Mutations in a minibinder directed at Kribbella immunity protein Imm1

The site on Imm1, an immunity protein from Kribbella, poses a problem of mixed chemistry. Aliphatic and aromatic side chains lie among acidic and basic ones, on a surface built from strands, loops and helices. A binder has to cover nonpolar surface without leaving the neighboring polar groups cut off from both water and a partner.

Target sequence: MNFTARAYYLHEHDENPVEIRTSDDVRGLLDAMLTQPKDSSIVTLYVAERPKLDIGGADHELRIGVLADRKVGSVSFISGKDRHYAKGVADPDPIRYQYAGHLDLFPADSLVELDVLLTVAADFLASGAERLPQGAQWSPWPTEPLDEDEGGWF

Starting binder, 65 residues: MVEVLDARVYRVRVFRSGRIEVLVRTLDDRLITLPLRGKLLSRRGDEILIRADDGREILIRIRRR

All structures and outcomes described here are computed predictions, and none is a laboratory measurement. Mutations always refer to the binder. Each design is made from, and compared with, the working design, meaning the best one up to that point.

Design 1. p.Val2Phe + p.Glu3Tyr + p.Ile32Leu + p.Thr33Ile scores above the starting binder, which has no reliable placement on the target. In binder strand 3, Ile33 now lies against target Tyr46, His60, Glu61 and Ile78 and shares a backbone hydrogen bond with target Ala58. Binder Tyr3 and Leu32 both meet target Ile55, while Phe2 finds no lasting partner. The added nonpolar contact probably helps seat the binder, although no single mutation can be credited. All four are carried forward.

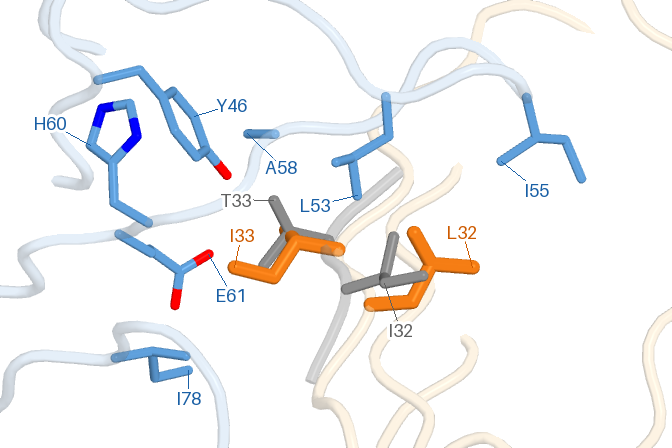
Close-up of p.Thr33Ile + p.Ile32Leu, with old side chains in gray, new ones in orange and target residues, including Tyr46, Ile55 and Ile78, in blue. Dashes in these pictures mark polar contacts in a single prediction; the text counts only contacts that most of the models share.

Design 2. p.Asp29Gly + p.Pro35Met gives a large predicted gain. In strand 3, binder Pro35 only grazes target Tyr46, whereas Met35 rests on target Tyr46 and Gly57 and forms a backbone hydrogen bond with target Gly56. Binder position 29 remains at the fringe of target Lys81, but neighboring Asp28 gains a backbone hydrogen bond to that lysine. Methionine's reach and glycine's flexibility may both contribute. This becomes the working design.

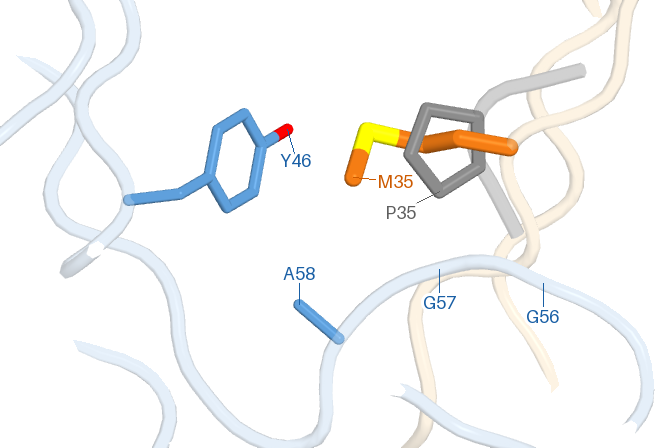
p.Pro35Met beside target Tyr46, Gly56, Gly57 and Ala58.

Design 3. p.Arg8Glu + p.Gly29Asp + p.Ile33Ser + p.Met35Glu scores far below design 2. Binder Ser33 hydrogen-bonds to target Tyr46 and Glu61 but gives up packing against target His60 and Ile78. Binder Glu35 exchanges the methionine's contacts for a salt bridge with target Arg6, and position 8 releases target Phe154. The new polar interactions apparently cannot replace the lost packing, and the mutations are dropped.

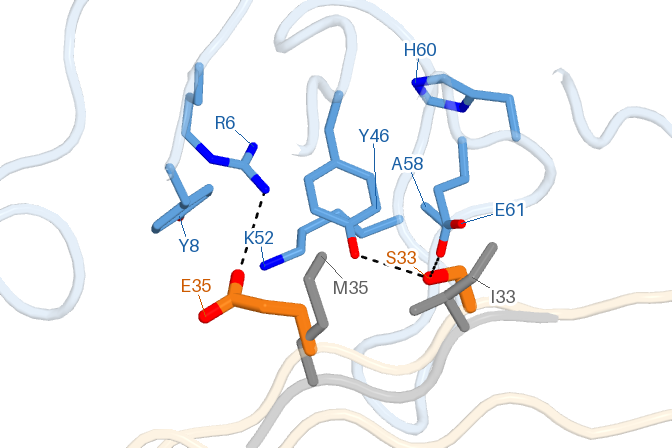
p.Ile33Ser + p.Met35Glu with target Arg6, Tyr46, His60 and Glu61.

Design 4. p.Phe15Met + p.Leu23Ile + p.Leu32Val + p.Leu36Glu is predicted to destabilize the complex. In strand 1, binder Phe15 spans target Tyr99, Ala100 and His102, while Met15 misses the alanine. Binder positions 23 and 32 lose target Ile78 and Asp59, respectively, and position 36 stays marginal. Thinner packing in several places is a plausible cause. Design 2 is retained.

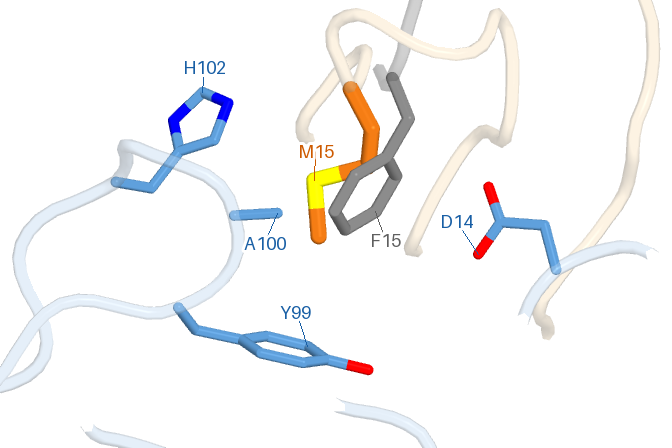
p.Phe15Met near target Tyr99, Ala100 and His102.

Design 5. p.Val14Thr + p.Arg25Tyr + p.Arg30Asp + p.Ile58Met produces a large predicted loss and is discarded. The binder can no longer be placed with confidence, so its new contacts are unknown. In the working design, binder Arg25 in strand 2 hydrogen-bonds to the backbone of target Lys81, and binder Ile58 in strand 5 touches target Ile55. Disturbing either could matter.

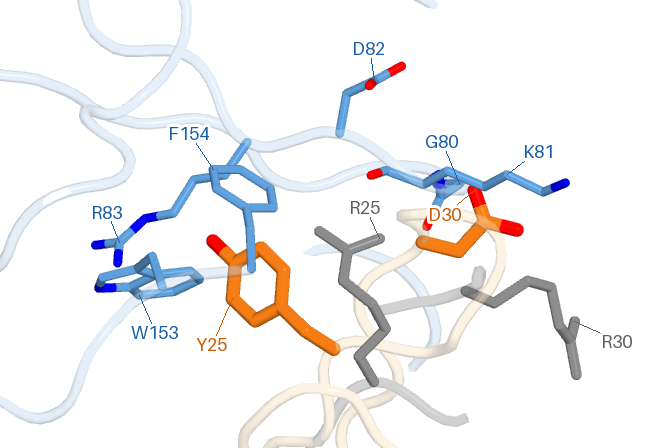
p.Arg25Tyr + p.Arg30Asp, laid onto the earlier design's pose, near target Gly80, Lys81 and Arg83.

Design 6. p.Val14Asn + p.Leu31Lys is predicted to destabilize the complex strongly. In strand 3, binder Leu31 fits against target Ile78, Lys81, Asp82 and Arg83. Lys31 hydrogen-bonds to the target backbone but packs only against the isoleucine, and its charge may be unwelcome beside two basic residues. Binder position 14 also loses its backbone hydrogen bond to target His102, so the cause may be shared. Neither mutation is kept.

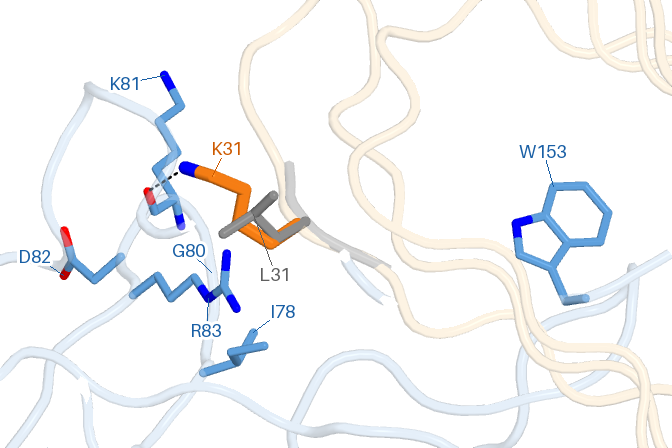
p.Leu31Lys among target Ile78, Lys81, Asp82 and Arg83.

Design 7. p.Leu31Gly + p.Leu32Arg + p.Leu34Arg + p.Met35Ile scores far below the working design, which stays in place. No dependable binding geometry emerges. The original strand 3 side chains cover target residues including Tyr46, Leu53, Ile55 and Ile78. Removing one side chain and charging two others probably spoils this nonpolar fit, and glycine may also loosen the strand.

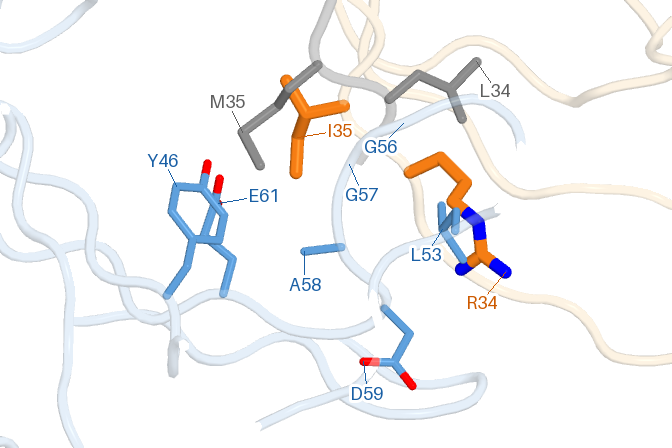
p.Met35Ile + p.Leu34Arg, superimposed on the earlier design's pose, with target Tyr46, Leu53 and Asp59.

Design 8. p.Phe15Leu + p.Ser17Asp brings a predicted loss. Binder Leu15, like methionine before it, fails to reach target Ala100. In the adjoining binder loop, Ser17 hydrogen-bonds to target Asp14, whereas Asp17 lies against target His11. The salt bridge to target Asp14 also passes from binder Arg19 to Arg37. Repulsion between the aspartates may add to the cost of removing the ring. Both mutations are set aside.

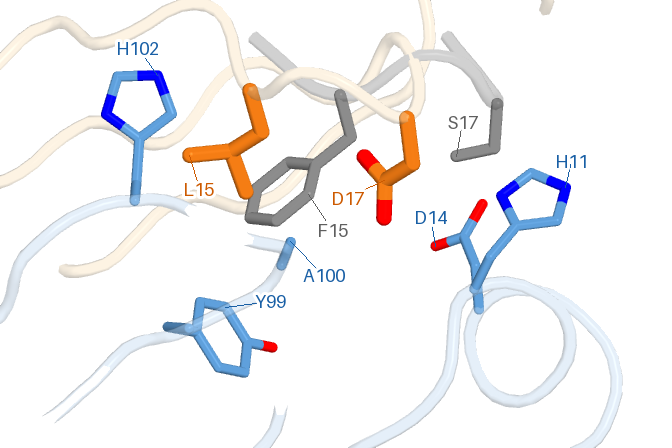
p.Phe15Leu + p.Ser17Asp with target His11, Asp14, Tyr99 and Ala100.

Design 9. p.Phe15Tyr + p.Leu31Glu scores below design 2 and is not adopted. Binder Tyr15 keeps the phenylalanine's packing partners, although adjacent Val14 loses its hydrogen bond to target His102. Binder Glu31 holds target Ile78 and Gly80 but no longer packs along target Lys81, Asp82 and Arg83. Since either charge at position 31 sheds the same contacts, nonpolar shape seems to suit this spot better than charge.

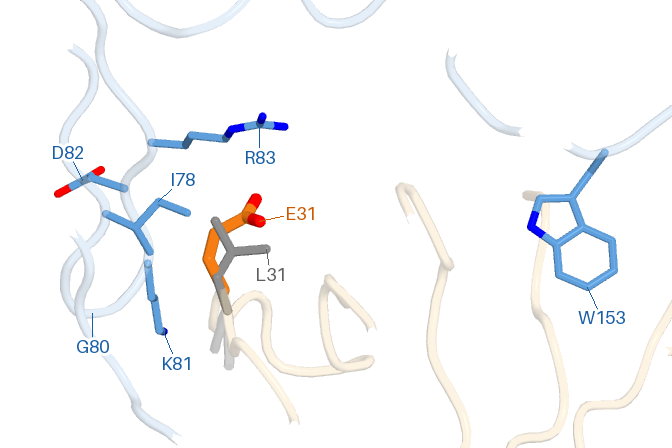
p.Leu31Glu beside target Ile78, Gly80, Lys81 and Arg83.

Design 10. With p.Leu5Val + p.Tyr10Val + p.Ile33His, the predicted loss is large, and the binder's placement becomes uncertain. In the working design, binder Tyr10 leans on target Trp153 and Phe154, which a short valine might not reach. A flat, polar histidine may also fit poorly where binder Ile33 meets target His60, Glu61 and Ile78. The working design is unchanged.

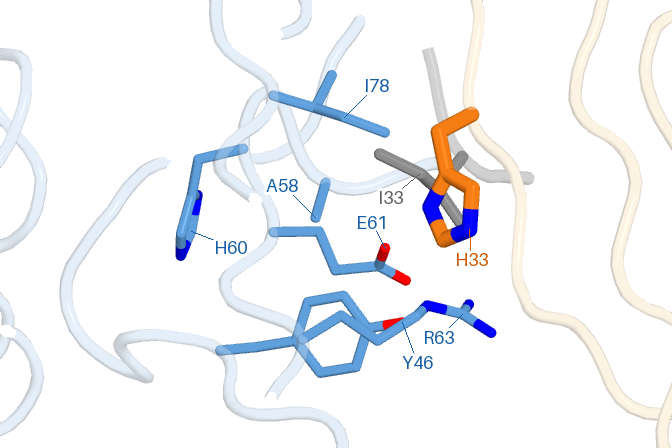
p.Ile33His with target Tyr46, His60, Glu61 and Ile78.

Design 11. p.Ser17Leu + p.Arg19His + p.Asp28Tyr + p.Arg37Asn scores far below design 2 and yields no trustworthy model of the complex. Before mutation, binder Ser17 hydrogen-bonds to target Asp14, and binder Arg19 and Arg37 form salt bridges with target Asp14 and Glu15, respectively. The replacements probably deprive this acidic helical patch of complementary partners. None is carried forward.

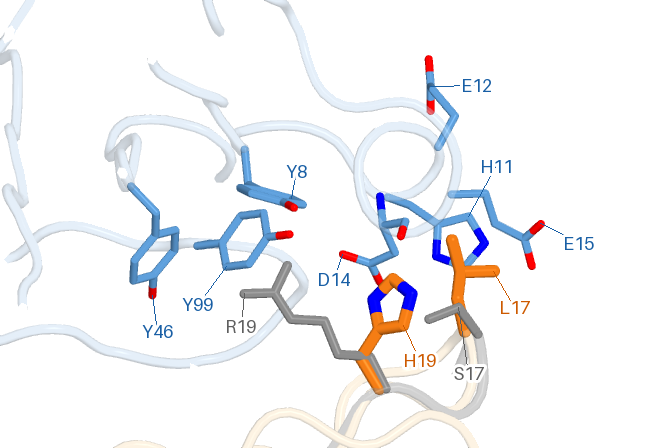
p.Arg19His + p.Ser17Leu, laid onto the earlier design's pose, near target His11, Asp14 and Glu15.

Design 12. p.Arg8Val + p.Ser17Thr + p.Met35Pro is predicted to destabilize the complex. Binder Pro35 touches target Tyr46 but lacks methionine's contacts with target Gly56 and Gly57, and binder Val8 loses target Phe154. Binder Thr17 preserves the hydrogen bond to target Asp14 and adds contact with target His11, which makes the other two mutations the likelier causes. Design 2 remains the working design.

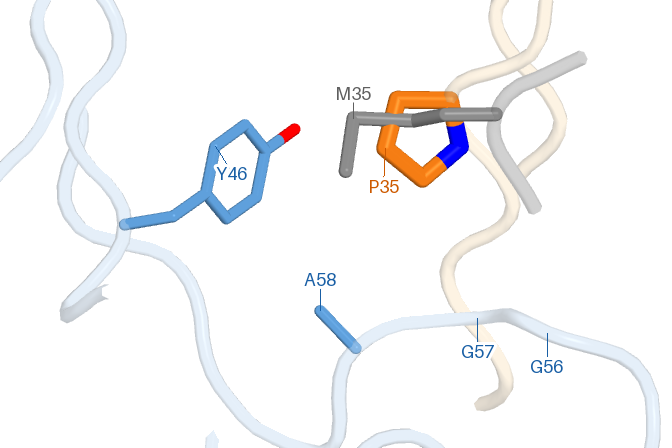
p.Met35Pro next to target Tyr46, Gly56 and Gly57.

Design 13. p.Tyr3Gln + p.Arg8Lys + p.Arg13Phe + p.Arg25Tyr results in a predicted loss and is dropped. In strand 1, binder Arg13 forms a salt bridge with target Asp104 and a hydrogen bond to the backbone of target Leu103. Phe13 offers only packing, against target Tyr99, His102 and Asp104. Binder positions 3, 8 and 25 also withdraw from target Ile55, Phe154 and Lys81, respectively. The extra aromatic contact appears insufficient to offset these changes.

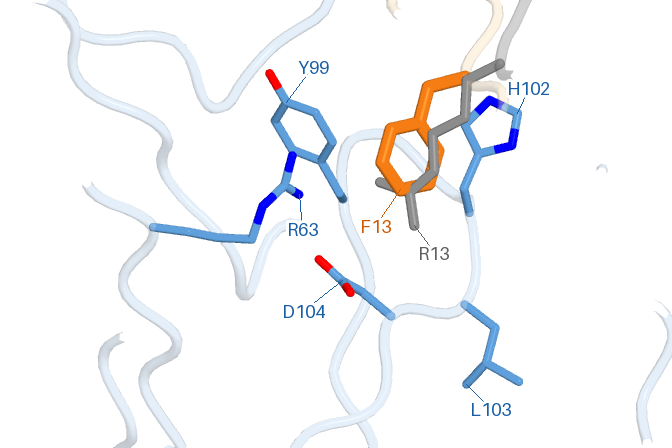
p.Arg13Phe among target Tyr99, His102, Leu103 and Asp104.

Design 14. p.Arg16Val + p.Arg30Asn scores about level with the working design. Binder loop residue Arg16 merely brushes target His11, and Val16 has no steady partner. Binder position 30 skims target Gly80 and Lys81 with either side chain. Such peripheral contacts presumably leave little to lose, and design 2 is retained.

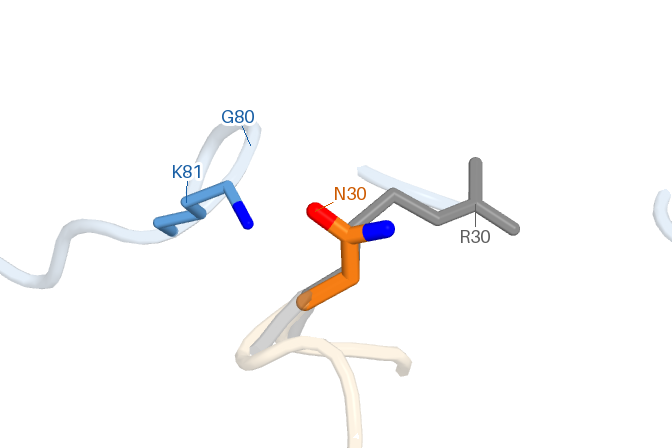
p.Arg30Asn near target Gly80 and Lys81.

Design 15. p.Val12Ala + p.Ser17Thr + p.Leu36Tyr is predicted to stabilize the complex. Binder Val12 has no persistent contact, whereas Ala12 sits against target Trp153 and shares a backbone hydrogen bond with target Phe154, perhaps because its smaller size allows closer approach. Binder Thr17 again adds target His11 while holding target Asp14. Binder Tyr36 turns a glancing contact into a hydrogen bond to the backbone of target Ile55. Elsewhere, binder Arg30 gains a salt bridge with target Asp59, while binder Met35 loses its bond to target Gly56. The three mutations, whose effects are not separated, enter the working design.

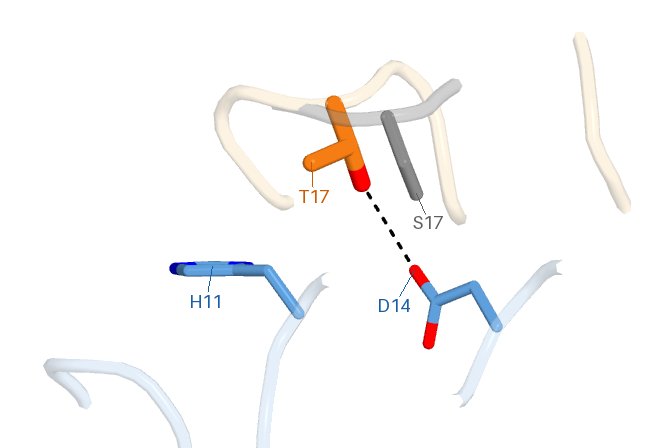
p.Ser17Thr beside target His11 and Asp14.

Design 16. p.Tyr3Arg + p.Phe15Leu + p.Ile33Ala + p.Tyr36Leu scores far below design 15. Binder Ala33 loses both the isoleucine's packing and its backbone bond to target Ala58. Binder Arg3 and Leu36 give up the tyrosines' hydrogen bonds to target Asp54 and Ile55, and binder Leu15 again misses target Ala100. Several anchors probably weaken together, and the set is discarded.

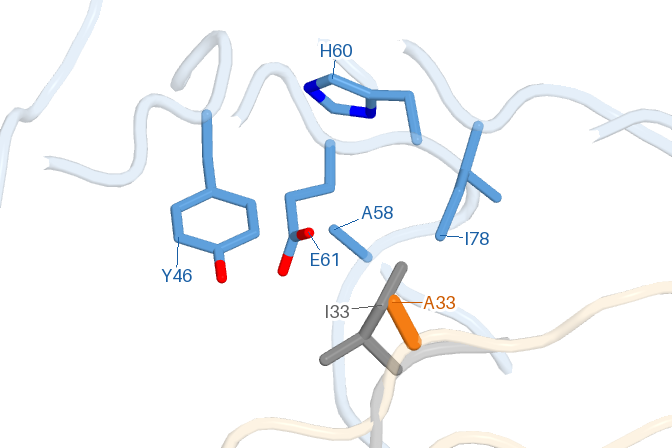
p.Ile33Ala with target Ala58, His60, Glu61 and Ile78.

Design 17. p.Phe15Val + p.Leu31Asn + p.Ile48Val gives a predicted loss. Binder Val15 reaches only target His102, and position 48 in strand 4 shifts from target Trp153 to Phe154. Binder Asn31 trades part of the leucine's packing for hydrogen bonds to the backbone of target Ser79, Gly80 and Asp82. These bonds may do little more than replace bonds to water, leaving the lost packing uncompensated. The mutations are not kept.

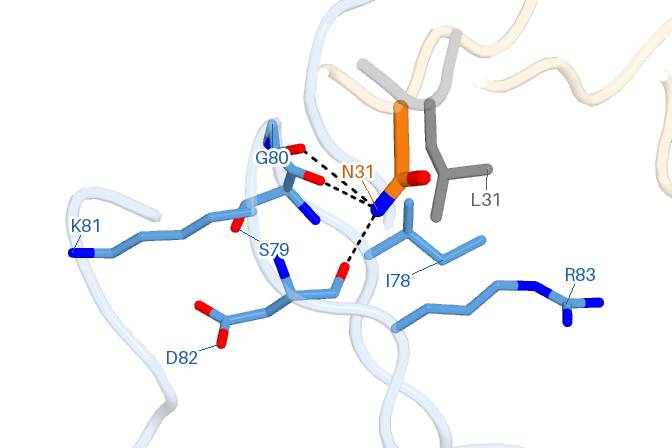
p.Leu31Asn among target Ile78, Ser79, Gly80 and Asp82.

The best design overall is design 15, which also carries the mutations of designs 1 and 2. It scores far above the starting binder, and its interface is predicted with confidence.

Final binder: MFYVLDARVYRARVFRTGRIEVLVRTLDGRLLILMYRGKLLSRRGDEILIRADDGREILIRIRRR

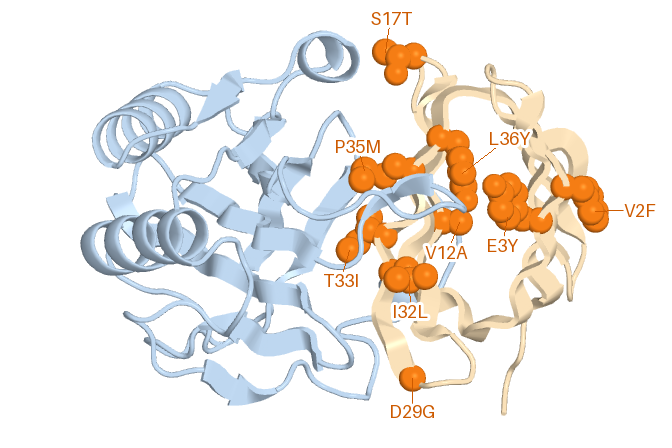
The whole final complex, with the target in pale blue, the binder in pale orange and side chains that differ from the start as orange spheres.

Because every design combines mutations, preferences at single positions are inferences. The predictions favor a binder whose strand 3 hydrogen-bonds to the backbone of target Ala58 and Gly80 while presenting nonpolar side chains: Leu31 and Ile33 around target Ile78, Leu32 at target Leu53, and Met35 at target Tyr46. They also favor phenylalanine at binder position 15 to span target Tyr99, Ala100 and His102, a small residue at position 12 beside target Trp153, and tyrosines at positions 3 and 36 for the target loop containing Asp54 and Ile55.

Around this packing, the predictions favor matched polar partners: binder Arg13, Arg19 and Arg37 for target Asp104, Asp14 and Glu15, respectively, and a small hydroxyl side chain at binder position 17. They disfavor charged or polar residues at binder position 31, small or polar ones at 33, proline or glutamate at 35, loss of the ring at 15, and removal of those three arginines. New hydrogen bonds bought at the expense of existing nonpolar packing generally accompany a predicted loss.